# A nanobody against an HNH endonuclease

The surface this nanobody covers on its target, an HNH endonuclease or possibly one domain of it, is mostly helical, with a neighbouring loop. Aromatic and aliphatic side chains lie there among lysines and aspartates.

Target sequence: MVKTYVKDGIEYTSSNHRMIYNPEFHFKHNKAWTLKDIAYLCGMWESTKKKDISLALGRTEGTCMSKVCGLKKRGEFNRYKRMFKEV

Starting nanobody: QVQLQESGGGLVQPGGSLRLSCTASESFYSGSIMGWYRQISGKERELVARIDVKTGYTDYSDSVKGRFTITRDNTKNTVYLQMNSLKRGDTAVYYCNALRYSNGVLRNIWGQGTQVTVSS

Backbone model:
């Protein structure tokens, strides 16, 4: 039983204000991750708000968090972080 | 819409090209995802292309990959959609969109739309 609210036509969780799955914004839902998207996810993860990363990737915050968690468990997170462009 | 100025639509022959422009005020542009959606008559609005103006990260629908290119000019707070190899199926109203969080609030701003017609 997840409490939600609607603001400006968009549904959010009450507890942490995450956008509930919405196909208008989460257009890559259930699509395979590309190398480009994984690199963006990992490269931006430590310096950028999770809401902004979610919006850029077209995936829910929960999906992004689960992907990072899995990559860290496999020891792959830092490799993809370095793939993302640097100065 | 009050904070997006878009231009560049029109009539073009199949195989032709058009370039759409969309300018946002600095307060909406910075940190936004900007892009283009289209509504083909009788269908729901669909994503065409988008760009994270901070990083240059882009995304395209499968139907336009290789033909359309979104670019940014952060000095003009403007994004461009270069549409090449246009097909009759690209006929639609094209809407500029700017999307960002500001103080935890999602701002989702739409342009008025510009008609693109591909016809001989």
């Amino acid at each position: 039983m997840v409490k939600t609210y609607v603001k400006d036509g968009i549904e959010y969780t009450s507890s942490n204000h995450r956008m509930i799955y919405n196909p208008e914004f989460h257009f890559k839902h259930n699509k395979a991750w590309t190398l480009k998207d994984i690199a963006y996810l990992c490269g931006m993860w430590e310096s950028t708000k999770k809401k902004d990363i979610s919006l850029a990737l077209g995936r829910t915050e929960g999906t992004c968090m689960s992907k990072v968690c899995g990559l860290k468990k496999r020891g792959e997170f830092n490799r993809y972080k370095r793939m993302f462009k640097e100065v | 819409q009050v904070q997006l100025q878009e231009s560049g639509g029109g009539l073009v022959q199949p195989g032709g090209s058009l370039r759409l422009s969309c300018t946002a005020s600095e307060s909406f542009y910075s940190g936004s995802i900007m892009g283009w959606y289209r509504q083909i008559s009788g269908k729901e609005r669909e994503l065409v292309a988008r760009i994270d103006v901070k990083t240059g990260y882009t995304d395209y629908s499968d139907s336009v990959k290789g033909r359309f290119t979104i670019t940014r000019d952060n000095t003009k707070n403007t994004v461009y959609l270069q549409m090449n190899s246009l097909k009759r199926g690209d006929t639609a109203v094209y809407y500029c969109n700017a999307l960002r969080y500001s103080n935890g609030v999602l701002r989702n701003i739409w342009g008025q739309g510009t008609q693109v017609t591909v016809s001989s």

Residues are numbered sequentially along each chain, with no antibody numbering scheme. All structures and effects on binding are computational predictions, and none is measured.

At the start, the binder's CDR2 lies against target Lys36, Asp37, Tyr40 and Met44. Binder Ile33 and Arg50 meet target Leu55 and Ala56, framework Leu47 rests on target Phe27, and CDR3 covers target Phe25, Lys51 and Leu55. Every change is in the binder, and each mutant is built from and compared with the incumbent, the best design so far.

## Tyr57→Asp

Q: Does Tyr57→Asp retain, exceed or fall short of the incumbent's binding?

A: It is predicted to fall far short. In CDR2, Tyr57 lies against target Lys36, Asp37, Tyr40 and Leu57 and hydrogen-bonds to Asp37. The mutant has no reliable placement, probably because aspartate removes the broad ring and brings negative charge toward target Asp37.

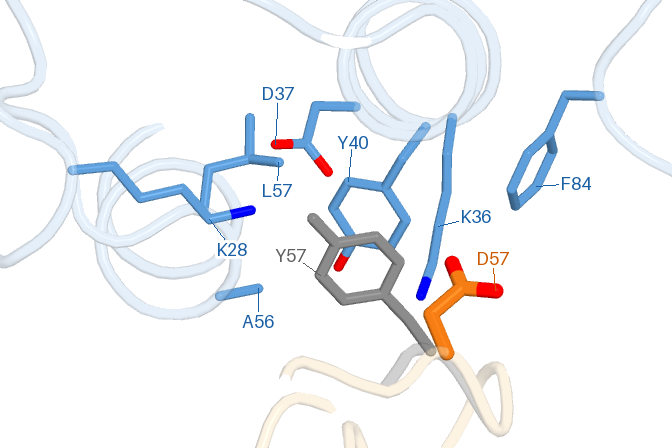
Tyr57→Asp laid onto the incumbent's pose near target Lys36, Asp37 and Tyr40, with the old side chain gray, the new one orange and target residues blue. These views use one predicted model apiece and draw its polar contacts as dashes; the discussion ignores those that don't recur across predictions.

## Thr55→Ala + Tyr57→His + Leu106→Asp

Q: How does Thr55→Ala + Tyr57→His + Leu106→Asp affect binding strength?

A: Predicted strength drops steeply. Besides shrinking the ring at 57, the mutant trims CDR2's Thr55, which touches target Tyr40 and Met44, and puts a charge where CDR3's Leu106 meets target Phe25 and Leu55. No dependable complex emerges, and any of these losses of nonpolar surface could be responsible.

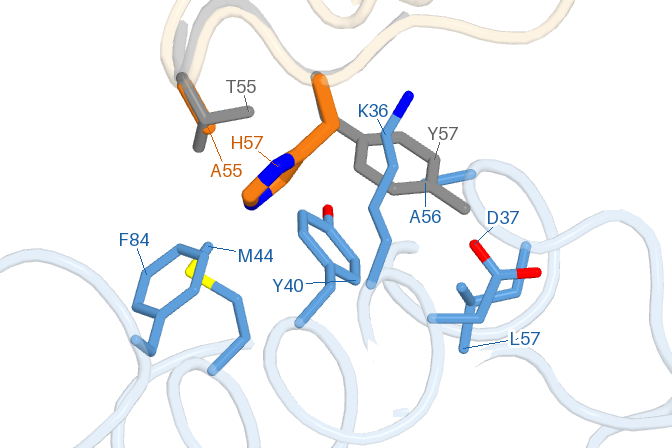
Tyr57→His and Thr55→Ala laid onto the incumbent's pose, with target Asp37, Tyr40 and Met44.

## Ile33→Val

Q: If we introduce Ile33→Val, should we expect the binder to improve?

A: No, expect a decline. Valine at this CDR1 position still touches target Leu55 and Ala56, but binder Thr55 loses target Tyr40. With one carbon fewer, valine may fill the space less snugly.

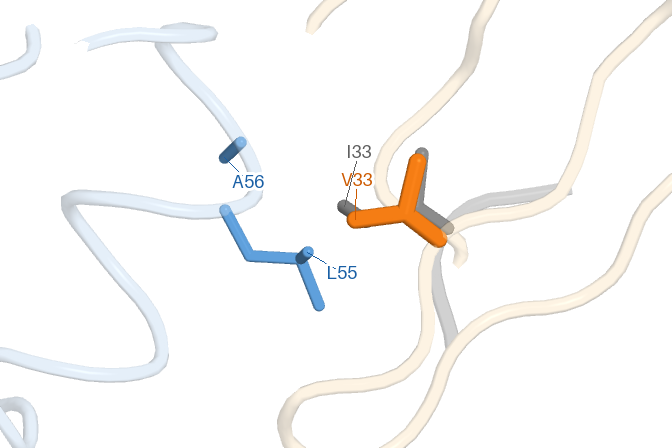
Ile33→Val beside target Leu55 and Ala56.

## Asp59→Glu

Q: If we make Asp59→Glu, do we lose affinity?

A: Yes, predicted affinity falls sharply. Like aspartate, glutamate at this CDR2 position touches target Phe27 and forms a salt bridge with target Lys28, but it also comes close to target Asp37. The pose shifts, and binder Arg50 loses its hydrogen bond to the target's Leu55 backbone. The longer acid seems to reach into repulsion.

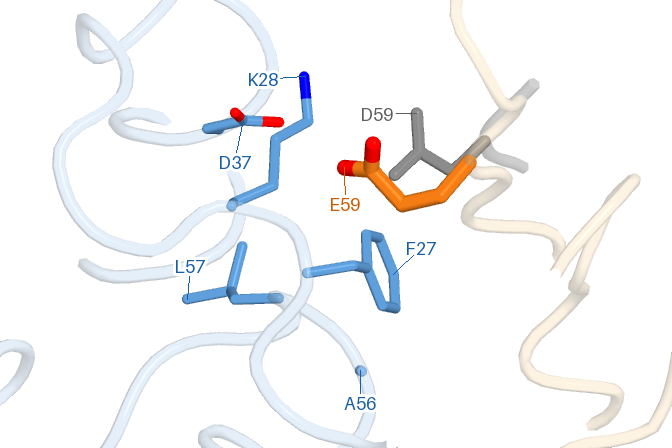
Asp59→Glu with target Phe27, Lys28 and Asp37.

## Arg50→Lys + Tyr101→Glu + Asn108→Gly

Q: How does Arg50→Lys + Tyr101→Glu + Asn108→Gly compare with the incumbent?

A: Its predicted binding is far weaker, with no trustworthy pose. CDR2's Arg50 rests on target Phe27 and Ala56 and hydrogen-bonds to the backbone of target Leu55 and Ala56, a double grip that lysine may struggle to copy. In CDR3, Tyr101 covers target Lys51 and Leu55, while Asn108 only grazes target Glu24 and Phe25. The three effects cannot be separated.

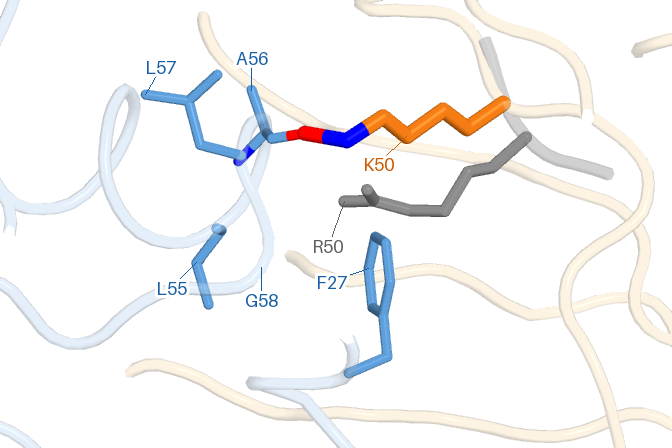
Arg50→Lys with target Phe27, Leu55 and Ala56.

## Ile33→Leu + Thr58→Ile + Val105→Pro

Q: What is the impact of Ile33→Leu + Thr58→Ile + Val105→Pro on binding strength?

A: Computed strength decreases. Leu33 keeps target Ala56 but loses Leu55. In CDR2, Ile58 keeps the backbone hydrogen bond to target Lys36 but cannot make threonine's second one. In CDR3, Pro105 gives up a faint contact with target Lys7.

Elsewhere, binder Tyr101 trades target Lys51 for target Asp52, binder Asp59 leaves target Phe27 and nears Asp37, and binder Thr55 loses target Tyr40. A new hydrogen bond from binder Asn108 to target Glu24 apparently fails to compensate.

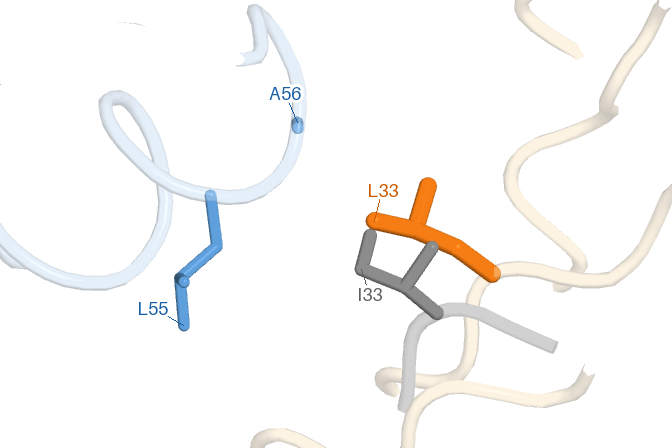
Ile33→Leu beside target Leu55 and Ala56.

## Asp52→Gly + Val105→Ala

Q: Should we expect Asp52→Gly + Val105→Ala to improve the binder?

A: No, expect a large decline. The mutant has no convincing placement. Binder Asp52, in CDR2, hydrogen-bonds to target Tyr40, whereas Val105 only brushes target Lys7. Glycine, which removes the side chain and can loosen the loop, is the likelier cause, though it is not tested alone.

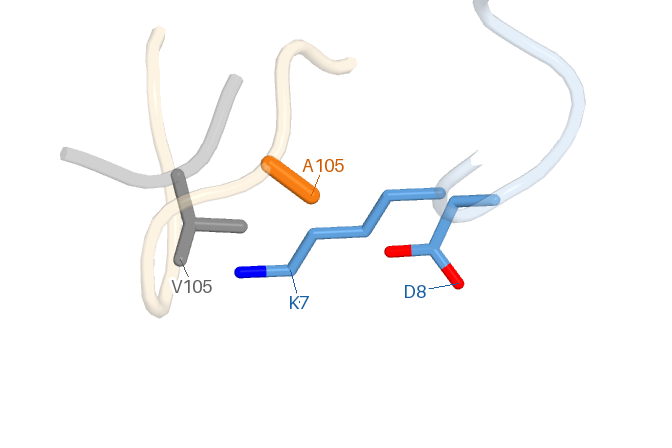
Val105→Ala near target Lys7 and Asp8.

## Arg50→Met + Tyr57→Ile + Tyr101→Asp

Q: Does Arg50→Met + Tyr57→Ile + Tyr101→Asp cost us affinity?

A: No, predicted affinity is about the same, but in a different pose. All three positions leave their former partners. Met50 now meets target Leu35, Lys36 and Val87, Ile57 meets target Leu35 and Ile38, and Asp101 forms a salt bridge with target Arg82. This is no evidence that the original site tolerates these changes, and the incumbent stays.

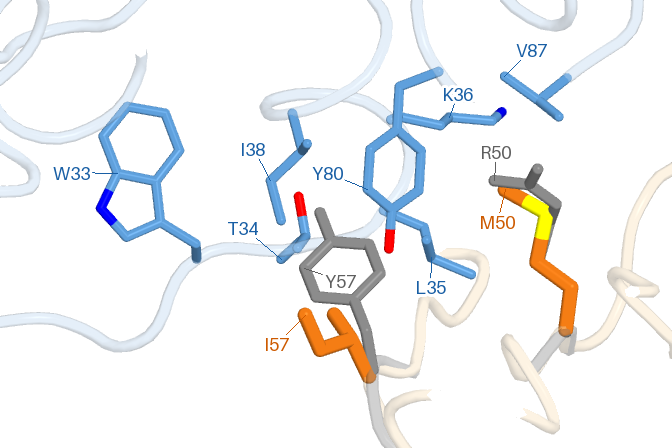
Tyr57→Ile and Arg50→Met with the old binder laid onto the new pose, near target Leu35, Lys36, Ile38 and Val87.

## Asp52→Glu + Lys54→Arg + Thr55→Val

Q: Does Asp52→Glu + Lys54→Arg + Thr55→Val retain, exceed or fall short of the incumbent's binding?

A: It is predicted to exceed it, and all three CDR2 changes carry forward. Glu52 trades the hydrogen bond to target Tyr40 for contact with target Ala56. Arg54 touches target Met44 and hydrogen-bonds to target Thr48, where lysine had no lasting partner. Val55 keeps target Tyr40 and Met44 and adds Phe84. A methyl in place of threonine's hydroxyl plausibly suits that greasy patch, but the credit belongs to the set.

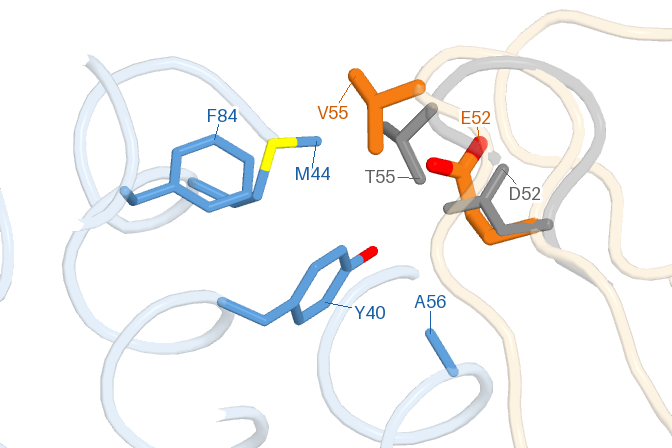
Thr55→Val and Asp52→Glu with target Tyr40, Met44, Ala56 and Phe84.

## Gly31→Asn + Arg100→Lys + Asn108→Asp

Q: What does Gly31→Asn + Arg100→Lys + Asn108→Asp do to binding strength?

A: Predicted strength decreases greatly, and the pose becomes uncertain. CDR1's Gly31 only skims target Asp52, CDR3's Arg100 has no consistent partner, and Asn108 grazes target Glu24 and Phe25. Such light contacts do not explain the result, though altered loop shape or a new acid near target Glu24 might.

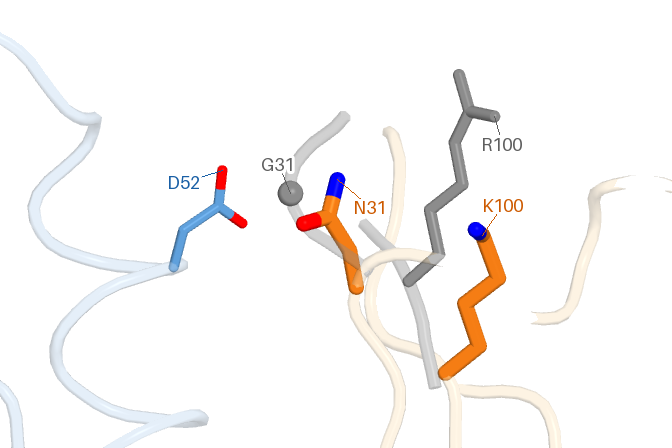
Gly31→Asn and Arg100→Lys, with target Asp52.

## Gly104→Asp

Q: If we introduce Gly104→Asp, should we expect the binder to improve?

A: Yes, improvement is expected, and this mutant becomes the incumbent. Glycine at this CDR3 position makes no stable contact. Aspartate rests against target His17 and forms a salt bridge with target Lys51. The gain belongs to this single change and probably comes from that charge pairing.

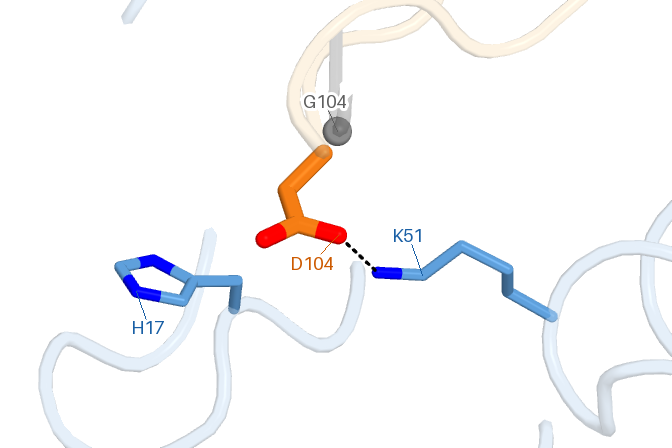
Gly104→Asp with target His17 and Lys51.

## Arg54→Gln + Leu99→Gln

Q: If we make Arg54→Gln + Leu99→Gln, do we lose affinity?

A: No, we are predicted to gain it, and both changes are kept. In the incumbent, Arg54 no longer holds the target steadily, and Gln54 just brushes target Met44. In CDR3, Gln99 lies on target Phe25 and Leu55 as leucine does, while binder Asn108 gains a hydrogen bond to target Glu24. That bond may help, but it also appears in an earlier, weaker mutant, so the contacts explain the gain only partly.

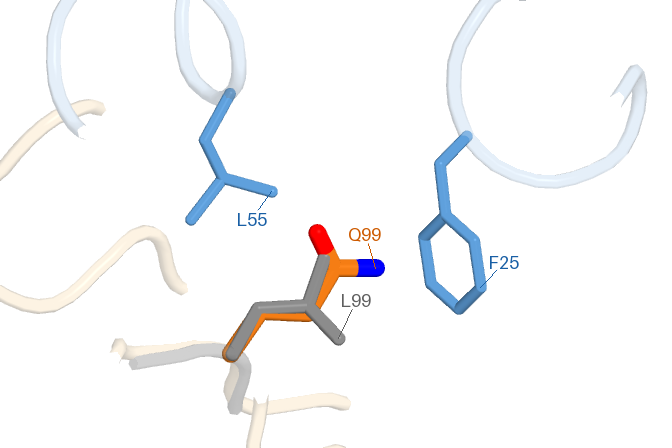
Leu99→Gln against target Phe25 and Leu55.

## Tyr101→Gln + Asp104→Tyr

Q: How does Tyr101→Gln + Asp104→Tyr measure up to the incumbent?

A: It falls far short in predicted binding, with no credible pose. Tyr101 lies on target Lys51 and Leu55, and Asp104 touches target His17 and pairs with Lys51. Removing both the ring and the charge probably undoes CDR3's hold around that lysine.

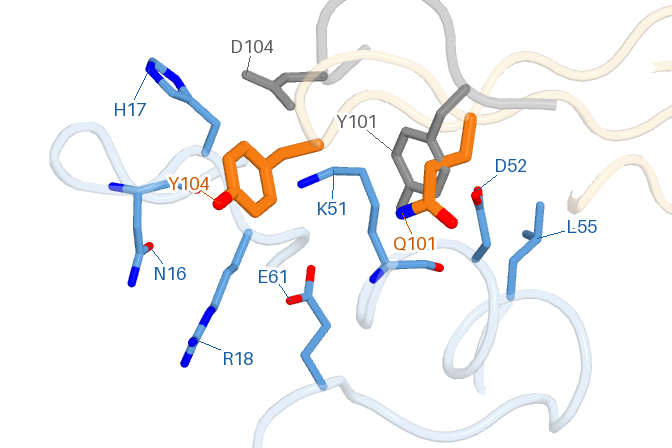
Tyr101→Gln and Asp104→Tyr laid onto the incumbent's pose, with target His17, Lys51 and Leu55.

## Glu52→Ile + Gln99→Arg

Q: How does Glu52→Ile + Gln99→Arg affect binding strength?

A: Computed strength decreases markedly. Ile52 keeps target Ala56 and adds Tyr40. Arg99 keeps target Phe25 and Leu55 and adds a salt bridge to target Glu24 and a hydrogen bond to its backbone. Binder Val55 also reaches target Glu86, and binder Asp104 pairs with target Lys49.

However, binder Arg50 loses its bond to the target's Leu55 backbone and nears the like-charged target Lys28. Binder Tyr57 loses target Ala56, and Asp104 loses target His17. The new contacts seem to come at the expense of more valuable ones.

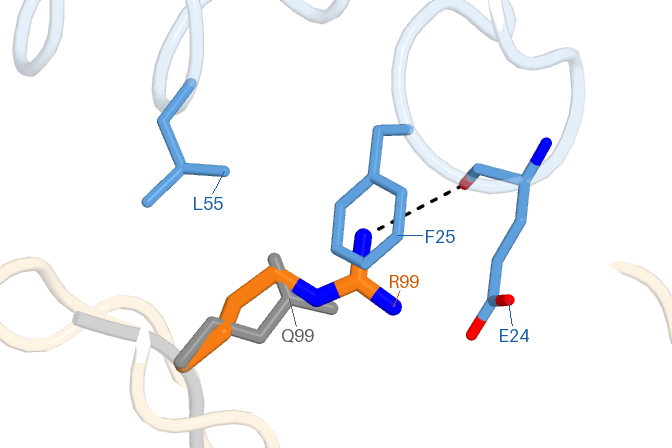
Gln99→Arg with target Glu24, Phe25 and Leu55.

## Tyr101→Gly + Leu106→Ile

Q: Should we expect Tyr101→Gly + Leu106→Ile to improve the binder?

A: No, expect a severe decline. No well-supported complex is found. Glycine strips the ring from target Lys51 and Leu55. In the incumbent, Leu106 nestles among target Ile10, Met19, Phe25 and Leu55, with a backbone hydrogen bond to Tyr12 on a target strand. Isoleucine branches closer to the backbone and may fit poorly, though the lost ring could suffice.

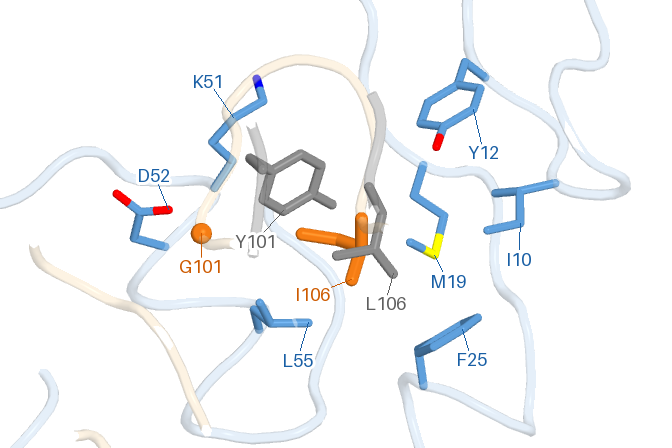
Leu106→Ile and Tyr101→Gly laid onto the incumbent's pose, with target Ile10, Met19, Phe25, Lys51 and Leu55.

## Arg50→Ile + Tyr101→Arg + Leu106→Ala

Q: Do we lose affinity with Arg50→Ile + Tyr101→Arg + Leu106→Ala?

A: Yes, modelled affinity falls a long way. Ile50 keeps target Phe27 but loses both bonds to the target backbone. Arg101 keeps target Lys51 and pairs with target Asp52, but leaves Leu55. Ala106 retains only target Phe25 and the backbone bond to Tyr12.

Binder Gln99 also loses target Leu55, binder Asp104 loses its bridge to target Lys51, and binder Asp59 nears target Asp37. Uncovering target Leu55 from so many sides likely outweighs the new salt bridge.

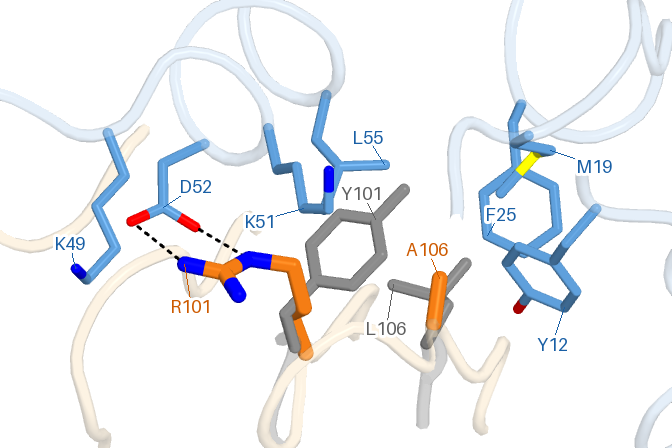
Leu106→Ala and Tyr101→Arg with target Tyr12, Phe25, Lys51, Asp52 and Leu55.

## Arg50→Ile + Val55→Tyr + Thr58→Lys

Q: Does Arg50→Ile + Val55→Tyr + Thr58→Lys retain, exceed or fall short of the incumbent's binding?

A: It is predicted to fall far short, and its placement is unresolved. Isoleucine cannot make Arg50's bonds to the backbone of target Leu55 and Ala56. Tyrosine may crowd target Tyr40 and Met44, where valine fits, and lysine puts positive charge at a position whose backbone bonds to target Lys36. Any of these could contribute.

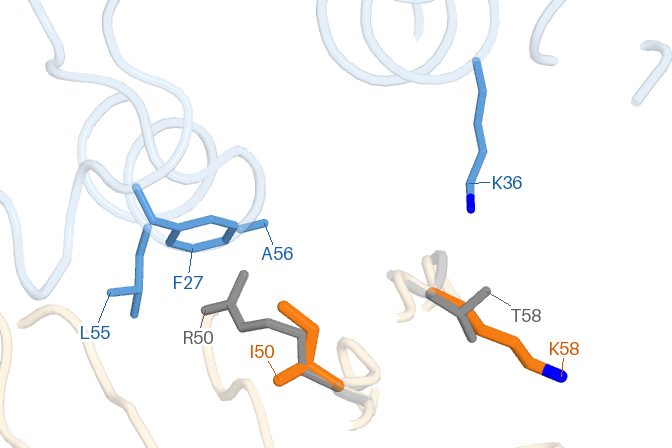
Arg50→Ile and Thr58→Lys laid onto the incumbent's pose, with target Phe27, Lys36, Leu55 and Ala56.

## The resulting design

The best design carries Asp52→Glu + Lys54→Gln + Thr55→Val + Leu99→Gln + Gly104→Asp. It is predicted to bind far better than the starting nanobody, and its interface is modelled with confidence.

Final nanobody: QVQLQESGGGLVQPGGSLRLSCTASESFYSGSIMGWYRQISGKERELVARIEVQVGYTDYSDSVKGRFTITRDNTKNTVYLQMNSLKRGDTAVYYCNAQRYSNDVLRNIWGQGTQVTVSS

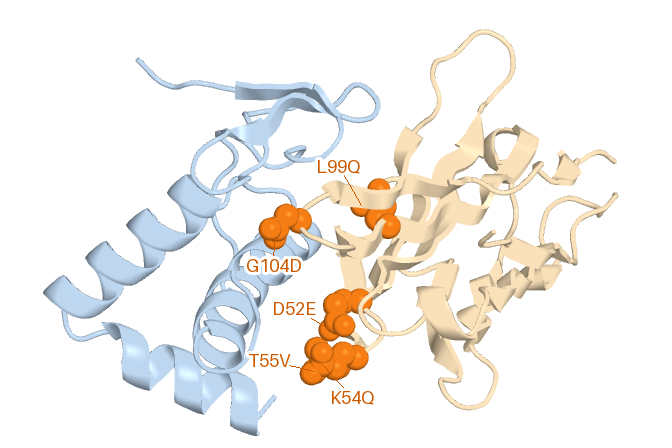
The whole final complex, with the target pale blue, the binder pale orange and side chains that differ from the start as orange spheres.

## What this target wants from a binder

The predictions favor close nonpolar cover of target Leu55, Ala56 and Phe25, supplied by binder Ile33, Tyr101, Leu106 and the stem of Gln99. Isoleucine does better than valine at 33. On the helical surface around target Tyr40, they favor an aromatic Tyr57 that also hydrogen-bonds to target Asp37, beside a compact, nonpolar Val55.

The favored polar contacts are precisely placed. Binder Arg50 bonds to the backbone of target Leu55 and Ala56, Thr58 to target Lys36, and Asn108 to target Glu24. Short acids pair with target lysines, binder Asp59 with Lys28 and Asp104 with Lys51. The cases for Arg50, Thr58, Tyr101, Leu106 and Asn108 are less direct, since none is changed alone, and Glu52, Gln54, Val55 and Gln99 likewise arrive in combinations.

The predictions argue against bringing an acid toward target Asp37 from position 57 or 59, thinning the cover over target Leu55, and adding salt bridges at the cost of established packing and backbone hydrogen bonds.